# Mutating an antibody Fv against a Streptomyces SsgA family regulator

The starting design is an antibody Fv modelled against an SsgA family sporulation and cell division regulator from Streptomyces.

Target sequence: MPITLEQATGARLLTADEQELAVPATLRYTSADPQSVHFVFPPWISLDGEEVTWRFARVLLEQGMQTPAVLGNVHVRPYGPSRTVVELRAEEGVAAVTFATSVLRRFLVSSLRVGD

Starting design: VH: EVQLVESGGGLIQPGGSLRLSCVVSGFDVDDDNMSWIRQAPGKGLEWVSVIYIKGKTRYADSVKGRFTISRDSSQNTLYLQMNSLRAEDTAVYYCARFDSYFDAWGQGTLVTVSS VL: DIQMTQSPSPLSASVGDRVTITCQASQDIYEILNWYQQKPGKAPKLLIHDASTLQAGVPSRFSGSGSGTDFTFTISSLQPEDIATYYCQQYFTLPWTFGGGTKVEIK

Structure prediction before any mutation:
Amino acid sequence: MPITLEQATGARLLTADEQELAVPATLRYTSADPQSVHFVFPPWISLDGEEVTWRFARVLLEQGMQTPAVLGNVHVRPYGPSRTVVELRAEEGVAAVTFATSVLRRFLVSSLRVGD
Amino acid sequence: EVQLVESGGGLIQPGGSLRLSCVVSGFDVDDDNMSWIRQAPGKGLEWVSVIYIKGKTRYADSVKGRFTISRDSSQNTLYLQMNSLRAEDTAVYYCARFDSYFDAWGQGTLVTVSS
Amino acid sequence: DIQMTQSPSPLSASVGDRVTITCQASQDIYEILNWYQQKPGKAPKLLIHDASTLQAGVPSRFSGSGSGTDFTFTISSLQPEDIATYYCQQYFTLPWTFGGGTKVEIK
């Protein structure tokens, strides 16, 4: 039976006009998908009107919190001294969301207890 | 110009049913997240329900199973079907548009549940 | 559920006074908080979102600040048209919840 960790947090969506929008987000990890993390965003921030899930490599998050890292269309890098930015690059444009690095670290530590 | 106009409120006995309507103009009811918020007389605001753009619905625990939010894009109208009404449902009911905040509100319609 | 506690309630002040309203969340909601104004007999109106961002067309005498659990709403110089009840609202988790409101009256 897979085990799922979810951790609610605040995040900041970076907009094209150099502004930030405070948004709630859920960090999700499941033993059924142990190599990935899932960042879940509410339906009202997407044009689609659906809950948005960013699925990407757990190791990319770990590496990107220290120094810029890229895998596929996902870029992760430090964003100032206390935050980390995750960017998803797609045909329709770039979406970028920042998180407190301490929150991401706590999430990753907790995911070790759920399994691989 | 964005406008939201509620109707359908009135006096009803406990256990009764009532359907509220909110006719919107200046935008398509399907293109935004829509919500009902209520305010008991002399009291504060309470979120009741939301319908998201793709049709998923969520409800406050106090109304879950009794109230149903829906919409009809051909009439550009949001609805709240209220069943098994109780005295504590007495309130002014507002419809509102939500995008991280409620940026447009109707003027409200009063529902009174009294025997 | 996240409880939102506002104080003071009610509040009386004179025209020109600085008015301060506080809102406390029962858990960390980061900056995911809005402020609304409701004048007597009217629907609420959004003034501030993201704790501190002033909605377009809202007078600059209104401001907000805070993060985490403690938030402040300020009217720098109270005007007669500011007679209203003010509500904070969190949108961090469902159910979205409002503070109990602060009714601002002129002495």

All structures and binding effects described here are computed rather than measured in a laboratory. Numbering runs sequentially along each chain. Antibody residues are labelled VH or VL, and unlabelled numbered residues belong to the target.

VH Asn33, Tyr52, Phe98 and Ser100 gather with VL Trp96 around Trp44, in a short target helix. CDR-H2 also reaches the following loop, from Asp48 to Glu50. VL covers strand residues Ala8 to Gly10 and Ala22 to Pro24, and VL Glu31 forms a salt bridge with Arg12.

## Round 1: VH phenylalanine 98 to isoleucine

VH Phe98, in CDR-H3, rests against Trp44. Isoleucine is predicted to be very harmful, so the starting design remains the current lead. The variant cannot be placed reliably, but a branched side chain may be a poor substitute for a ring beside the indole.

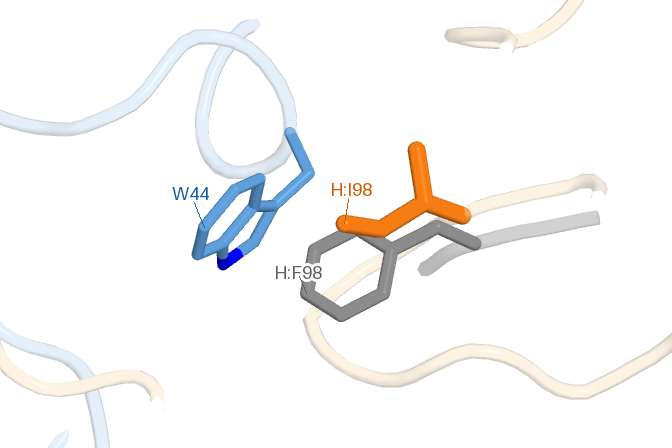
VH phenylalanine 98 (gray) to isoleucine (orange), with target Trp44 in blue. Here and below, any dashes link polar atoms that lie close in one sampled model; some don't hold up in repeat predictions, and the text doesn't count them.

## Round 2: VL tyrosine 30 to phenylalanine

VL Tyr30, in CDR-L1, lies over Thr9 and Gly10. Phenylalanine is expected to enhance affinity and is carried forward. Both contacts persist, although VH Ile53 eases away from Gly49. This patch probably prefers a nonpolar ring, with no hydroxyl to desolvate.

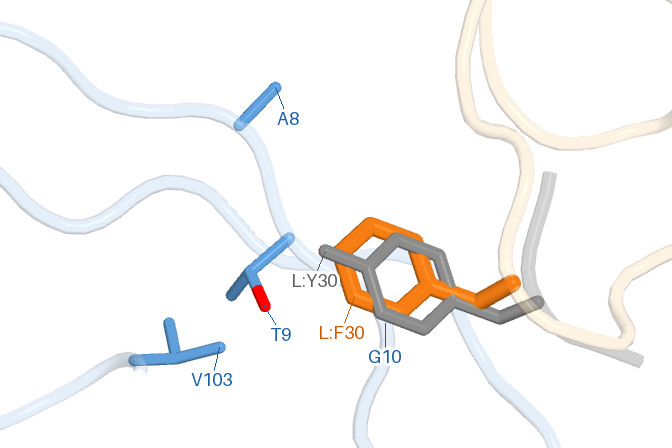
VL tyrosine 30 to phenylalanine, beside Ala8, Thr9 and Gly10.

## Round 3: VH lysine 54 to arginine

VH Lys54, in CDR-H2, touches Asp48 and Gly49. Arginine is predicted to be harmless but no improvement, and lysine stays. It adds a hydrogen bond to the Asp48 backbone and contact with Glu50, gains perhaps offset by the cost of ordering a flexible side chain.

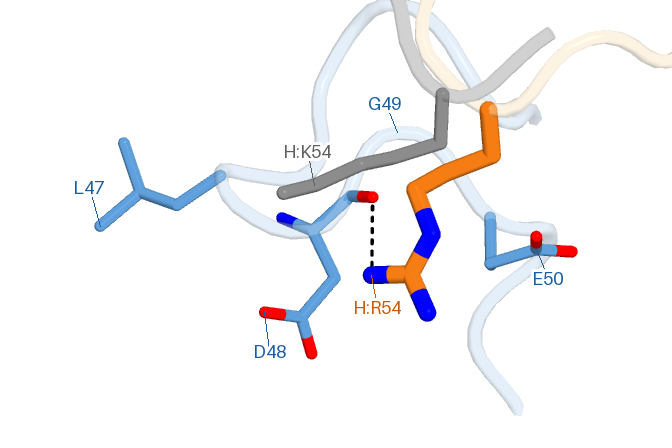
VH lysine 54 to arginine, with Leu47 through Glu50.

## Round 4: VL phenylalanine 30 to histidine

VL Phe30 covers Thr9 and Gly10. Histidine is expected to reduce affinity sharply and is discarded. It retains both contacts and even hydrogen bonds to the Gly10 backbone. Phenylalanine outranks both more polar rings, suggesting that hydrophobic coverage matters more here than an extra bond.

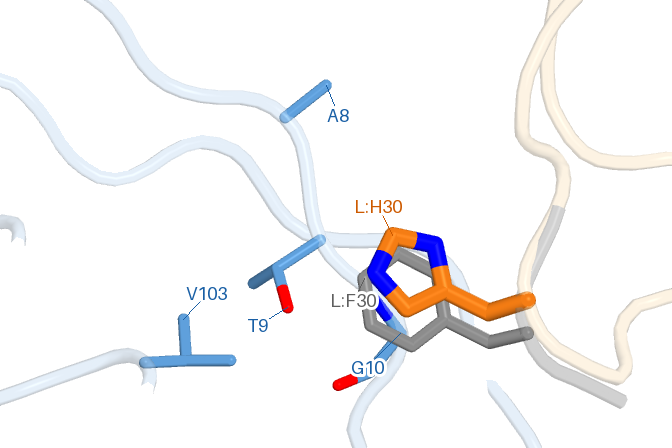
VL phenylalanine 30 to histidine, near Ala8, Thr9 and Gly10.

## Round 5: VL phenylalanine 92 to serine

VL Phe92, in CDR-L3, spans Ala8, Thr9 and Pro24. Serine is predicted to be very harmful, and the current lead stands. No dependable complex emerges; serine is probably too small to cover both strands.

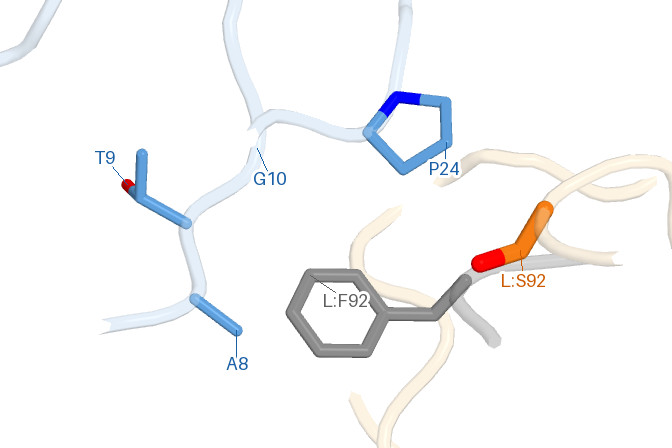
VL phenylalanine 92 to serine, with Ala8, Thr9 and Pro24.

## Round 6: VH tyrosine 52 to arginine, VH aspartate 99 to glutamate and VL isoleucine 32 to aspartate

VH Tyr52 contacts Pro43 and Trp44, VH Asp99 grazes Trp44, and VL Ile32 in CDR-L1 covers Ala22, Val23 and Pro24. Together, the mutations are expected to reduce affinity greatly, and none is kept.

The Fv adopts a different pose. VH Arg52 only brushes Glu20, VH Glu99 meets Pro81, and VL Asp32 forms a salt bridge with Arg12. Introducing charge at two largely nonpolar contacts may undo the original fit, though no single mutation can be blamed.

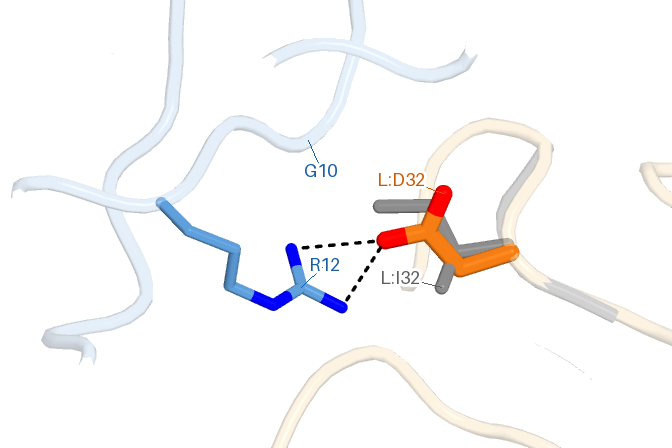
VL isoleucine 32 to aspartate near Gly10 and Arg12, with the old binder superimposed on the new pose.

## Round 7: VH serine 100 to aspartate

VH Ser100, in CDR-H3, hydrogen bonds to Trp44. Aspartate is predicted to be severely harmful and is dropped. Its placement is uncertain, but burying a carboxylate among the nearby nonpolar residues would likely be costly.

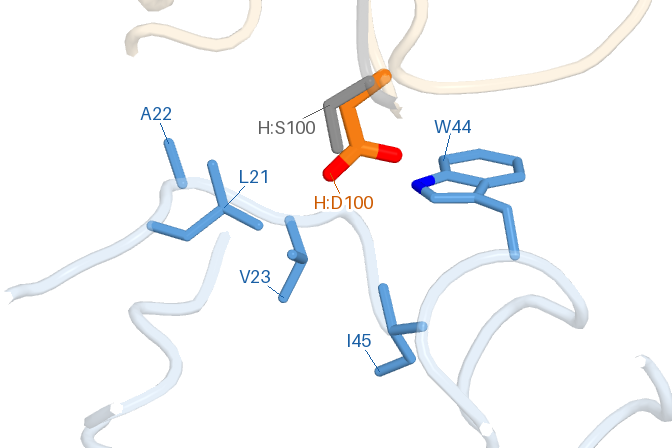
VH serine 100 to aspartate, overlaid on the earlier pose beside Leu21, Val23, Trp44 and Ile45.

## Round 8: VH serine 100 to phenylalanine

The same serine, with its bond to Trp44, now becomes phenylalanine. This mutation is predicted to be helpful and joins the current lead.

The ring nestles against Leu21, Val23, Trp44 and Ile45. Filling this hydrophobic pocket apparently outweighs the lost hydrogen bond, which also fits the aspartate result. Elsewhere, a salt bridge forms between VH Lys56 and Glu50, the one between VL Glu31 and Arg12 breaks, and VL Tyr91 trades Pro24 for Trp44.

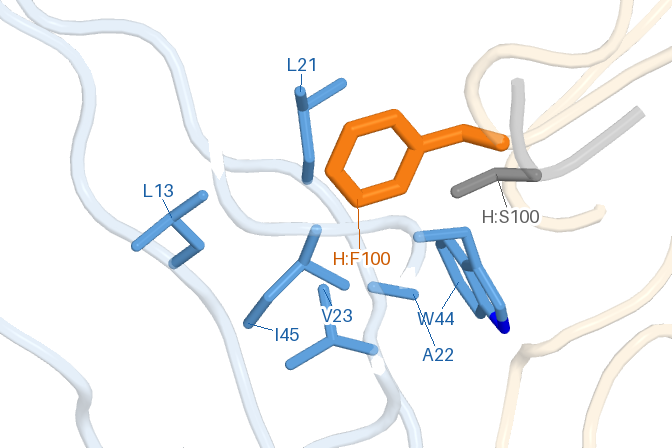
VH serine 100 to phenylalanine, among Leu13, Leu21, Val23, Trp44 and Ile45.

## Round 9: VH isoleucine 53 to glutamine, VL phenylalanine 92 to valine and VL tryptophan 96 to isoleucine

VH Ile53 skims loop residues Ser46, Leu47 and Gly49. In CDR-L3, VL Phe92 covers Ala8, Thr9 and Pro24, while VL Trp96 meets Trp44. The combination is predicted to be very harmful and is set aside.

VH Gln53 reaches Leu47, but VL Val92 holds only Pro24 and VL Ile96 makes no lasting contact. VH Asn33 also leaves Trp44. Losing two aromatic surfaces plausibly outweighs the packing gained elsewhere, although the individual effects cannot be separated.

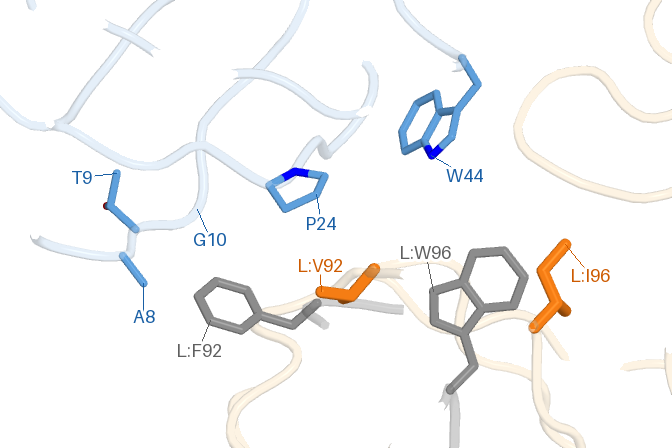
VL phenylalanine 92 to valine and VL tryptophan 96 to isoleucine, with Ala8, Thr9, Pro24 and Trp44.

## Round 10: VL phenylalanine 92 to serine

Serine again replaces the ring on Ala8, Thr9 and Pro24, now with VH Phe100 present. It is expected to reduce affinity, so phenylalanine stays.

VL Ser92 makes only glancing contact with Pro24 and Trp44, and VH Asn33 loses Trp44. New contacts, including a backbone hydrogen bond between VH Lys54 and Leu47, seem unable to make up for the missing ring.

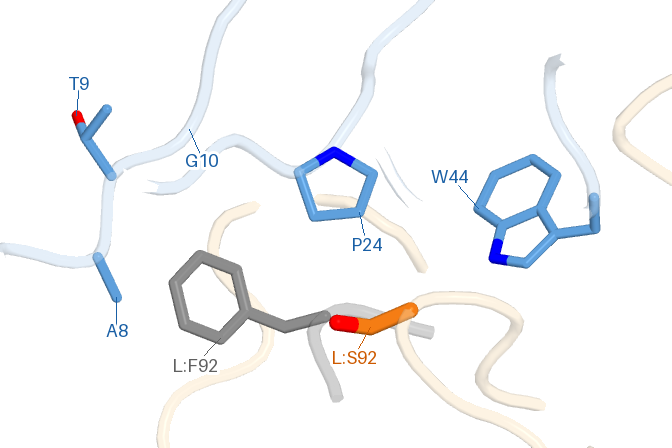
VL phenylalanine 92 to serine, beside Ala8, Thr9, Pro24 and Trp44.

## Round 11: VL phenylalanine 92 to tyrosine

This mutation adds a hydroxyl to the ring over Ala8, Thr9 and Pro24. It is predicted to be very harmful and is not kept. The hydroxyl may fit poorly in this arrangement, but there is no trustworthy pose to confirm that.

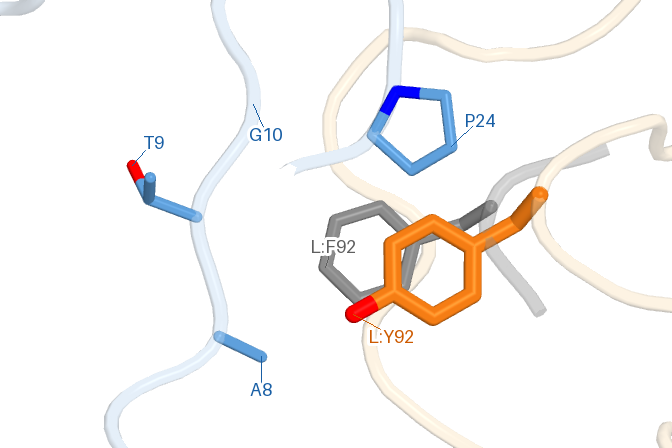
VL phenylalanine 92 to tyrosine, with Ala8, Thr9 and Pro24.

## Round 12: VL tyrosine 91 to phenylalanine

VL Tyr91, in CDR-L3, touches Ala22 and Trp44 and hydrogen bonds to the Ala22 backbone. Phenylalanine is expected to reduce affinity, leaving the current lead unchanged. The bond disappears, and only faint contacts with Ala22, Pro24 and Trp44 remain. A hydrogen bond donor probably anchors this position to the strand.

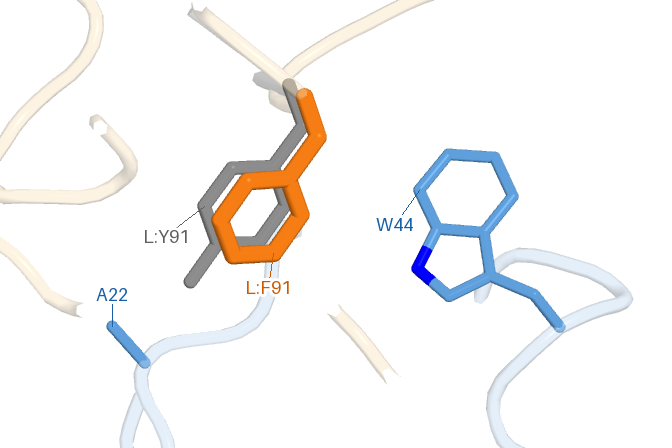
VL tyrosine 91 to phenylalanine, near Ala22 and Trp44.

## Round 13: VH isoleucine 53 to proline and VL phenylalanine 92 to tyrosine

VH Ile53 sits loosely by Ser46, Leu47 and Gly49, and VL Phe92 lies on Ala8, Thr9 and Pro24. The pair is predicted to be helpful, and both mutations are carried forward.

VH Pro53 rests on Leu47, while VL Tyr92 keeps only Pro24. VH Lys54 gains a backbone-to-backbone hydrogen bond with Leu47, and VH Lys56 bonds to the Gly49 backbone. VH Asn33 loses Trp44, and VH Tyr52 loses Pro43. Since the tyrosine alone fares badly, proline likely makes the difference, perhaps by shaping CDR-H2 to match the target loop.

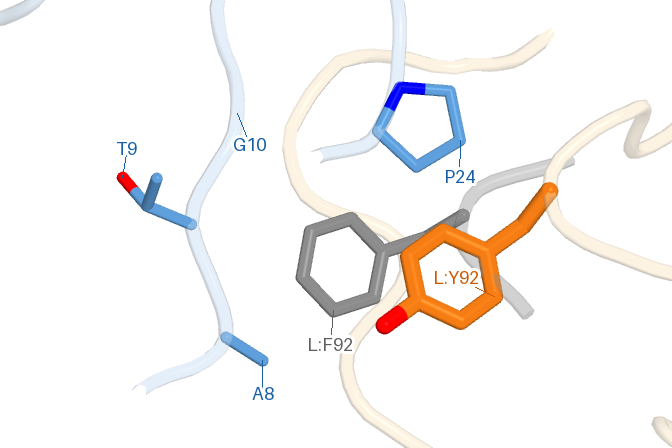
VL phenylalanine 92 to tyrosine, beside Ala8, Thr9, Gly10 and Pro24.

## Round 14: VH lysine 54 to arginine

VH Lys54 now touches Leu47 and Asp48 and bonds to the Leu47 backbone. Arginine is expected to leave affinity about the same and is not adopted. Its contacts match those of lysine, consistent with an interaction that relies mostly on the main chain.

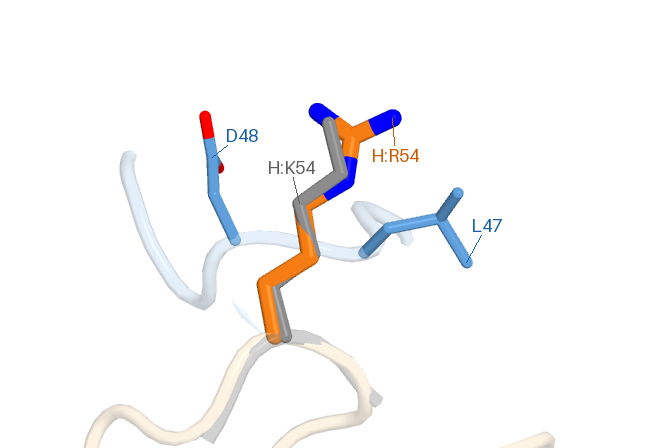
VH lysine 54 to arginine, with Leu47 and Asp48.

## Round 15: VL isoleucine 32 to asparagine

VL Ile32 lies along Ala22, Val23 and Pro24. Asparagine is predicted to be harmful, and the current lead stands. It contacts only Pro24, apparently giving up nonpolar packing without earning a hydrogen bond in this setting.

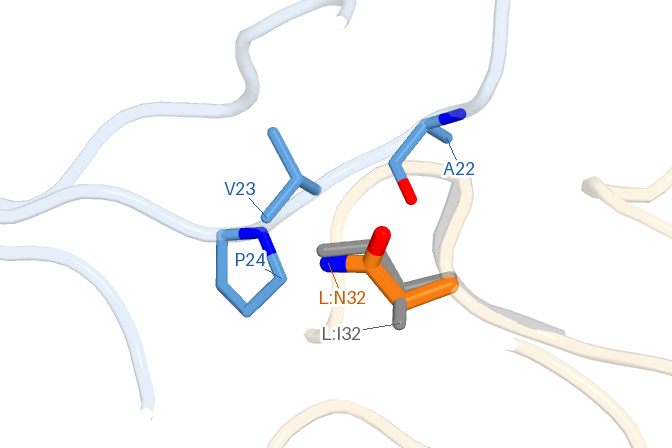
VL isoleucine 32 to asparagine, along Ala22, Val23 and Pro24.

## Round 16: VL isoleucine 32 to asparagine, VL tyrosine 91 to lysine and VL tryptophan 96 to phenylalanine

VL Ile32 covers Ala22 through Pro24, VL Tyr91 bonds to the Ala22 backbone, and both VL Tyr91 and VL Trp96 touch Trp44. The three mutations are expected to enhance affinity and are kept.

VL Asn32 now contacts Ala22 and Pro24 and hydrogen bonds to the Val23 backbone. VL Lys91 preserves the Ala22 bond, lies against Ala22 and Trp44, and bonds to Trp44 through its own backbone. VL Phe96 maintains aromatic contact with Trp44. Slimmer neighbours may let asparagine reach the strand as it cannot alone, but their separate contributions are unknown.

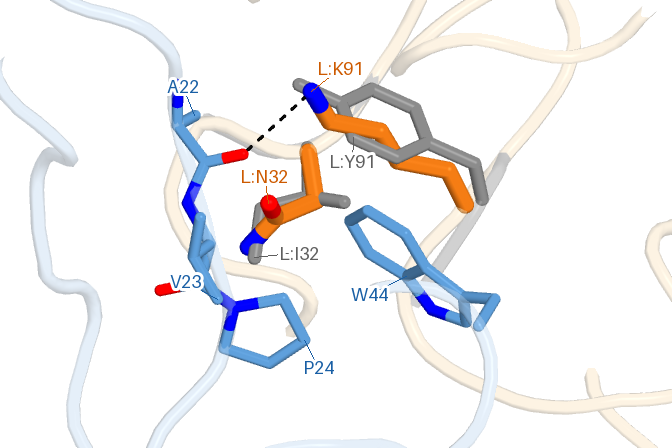
VL isoleucine 32 to asparagine and VL tyrosine 91 to lysine, with Ala22, Val23, Pro24 and Trp44.

## The resulting design

Best design overall: VH: EVQLVESGGGLIQPGGSLRLSCVVSGFDVDDDNMSWIRQAPGKGLEWVSVIYPKGKTRYADSVKGRFTISRDSSQNTLYLQMNSLRAEDTAVYYCARFDFYFDAWGQGTLVTVSS VL: DIQMTQSPSPLSASVGDRVTITCQASQDIFENLNWYQQKPGKAPKLLIHDASTLQAGVPSRFSGSGSGTDFTFTISSLQPEDIATYYCQQKYTLPFTFGGGTKVEIK

It carries VH Pro53 and Phe100 with VL Phe30, Asn32, Lys91, Tyr92 and Phe96, and is predicted to bind far better than the starting design. Its confidently modelled interface includes salt bridges to Arg12 and Glu50 and a hydrogen bond from VH Asn33 to the Trp44 backbone.

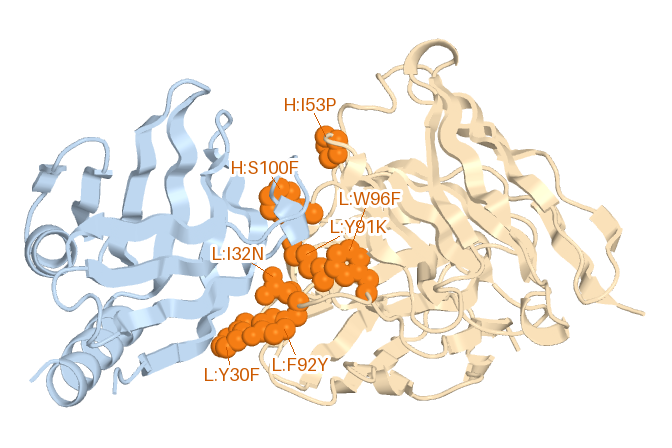
The whole final complex, with the target pale blue, the binder pale orange and mutated side chains as orange spheres.

## What this target wants from a binder

The predictions favor aromatic rings around Trp44, supplied by VH 52, VH 98 and VL 96, with phenylalanine at VH 100 extending into the pocket of Leu13, Leu21, Val23 and Ile45. Along the strands, they favor a nonpolar ring at VL 30, an aromatic at VL 92 over Pro24, and a donor at VL 91 that reaches the Ala22 backbone. At the target loop, they favor proline at VH 53 and accept lysine or arginine at VH 54.

Context matters: VL Tyr92 is favored only alongside VH Pro53, and VL Asn32 only alongside VL Lys91 and Phe96. The predictions argue against aspartate at VH 100, histidine at VL 30, losing the donor at VL 91, and replacing the rings at VH 98 or VL 92 with smaller side chains.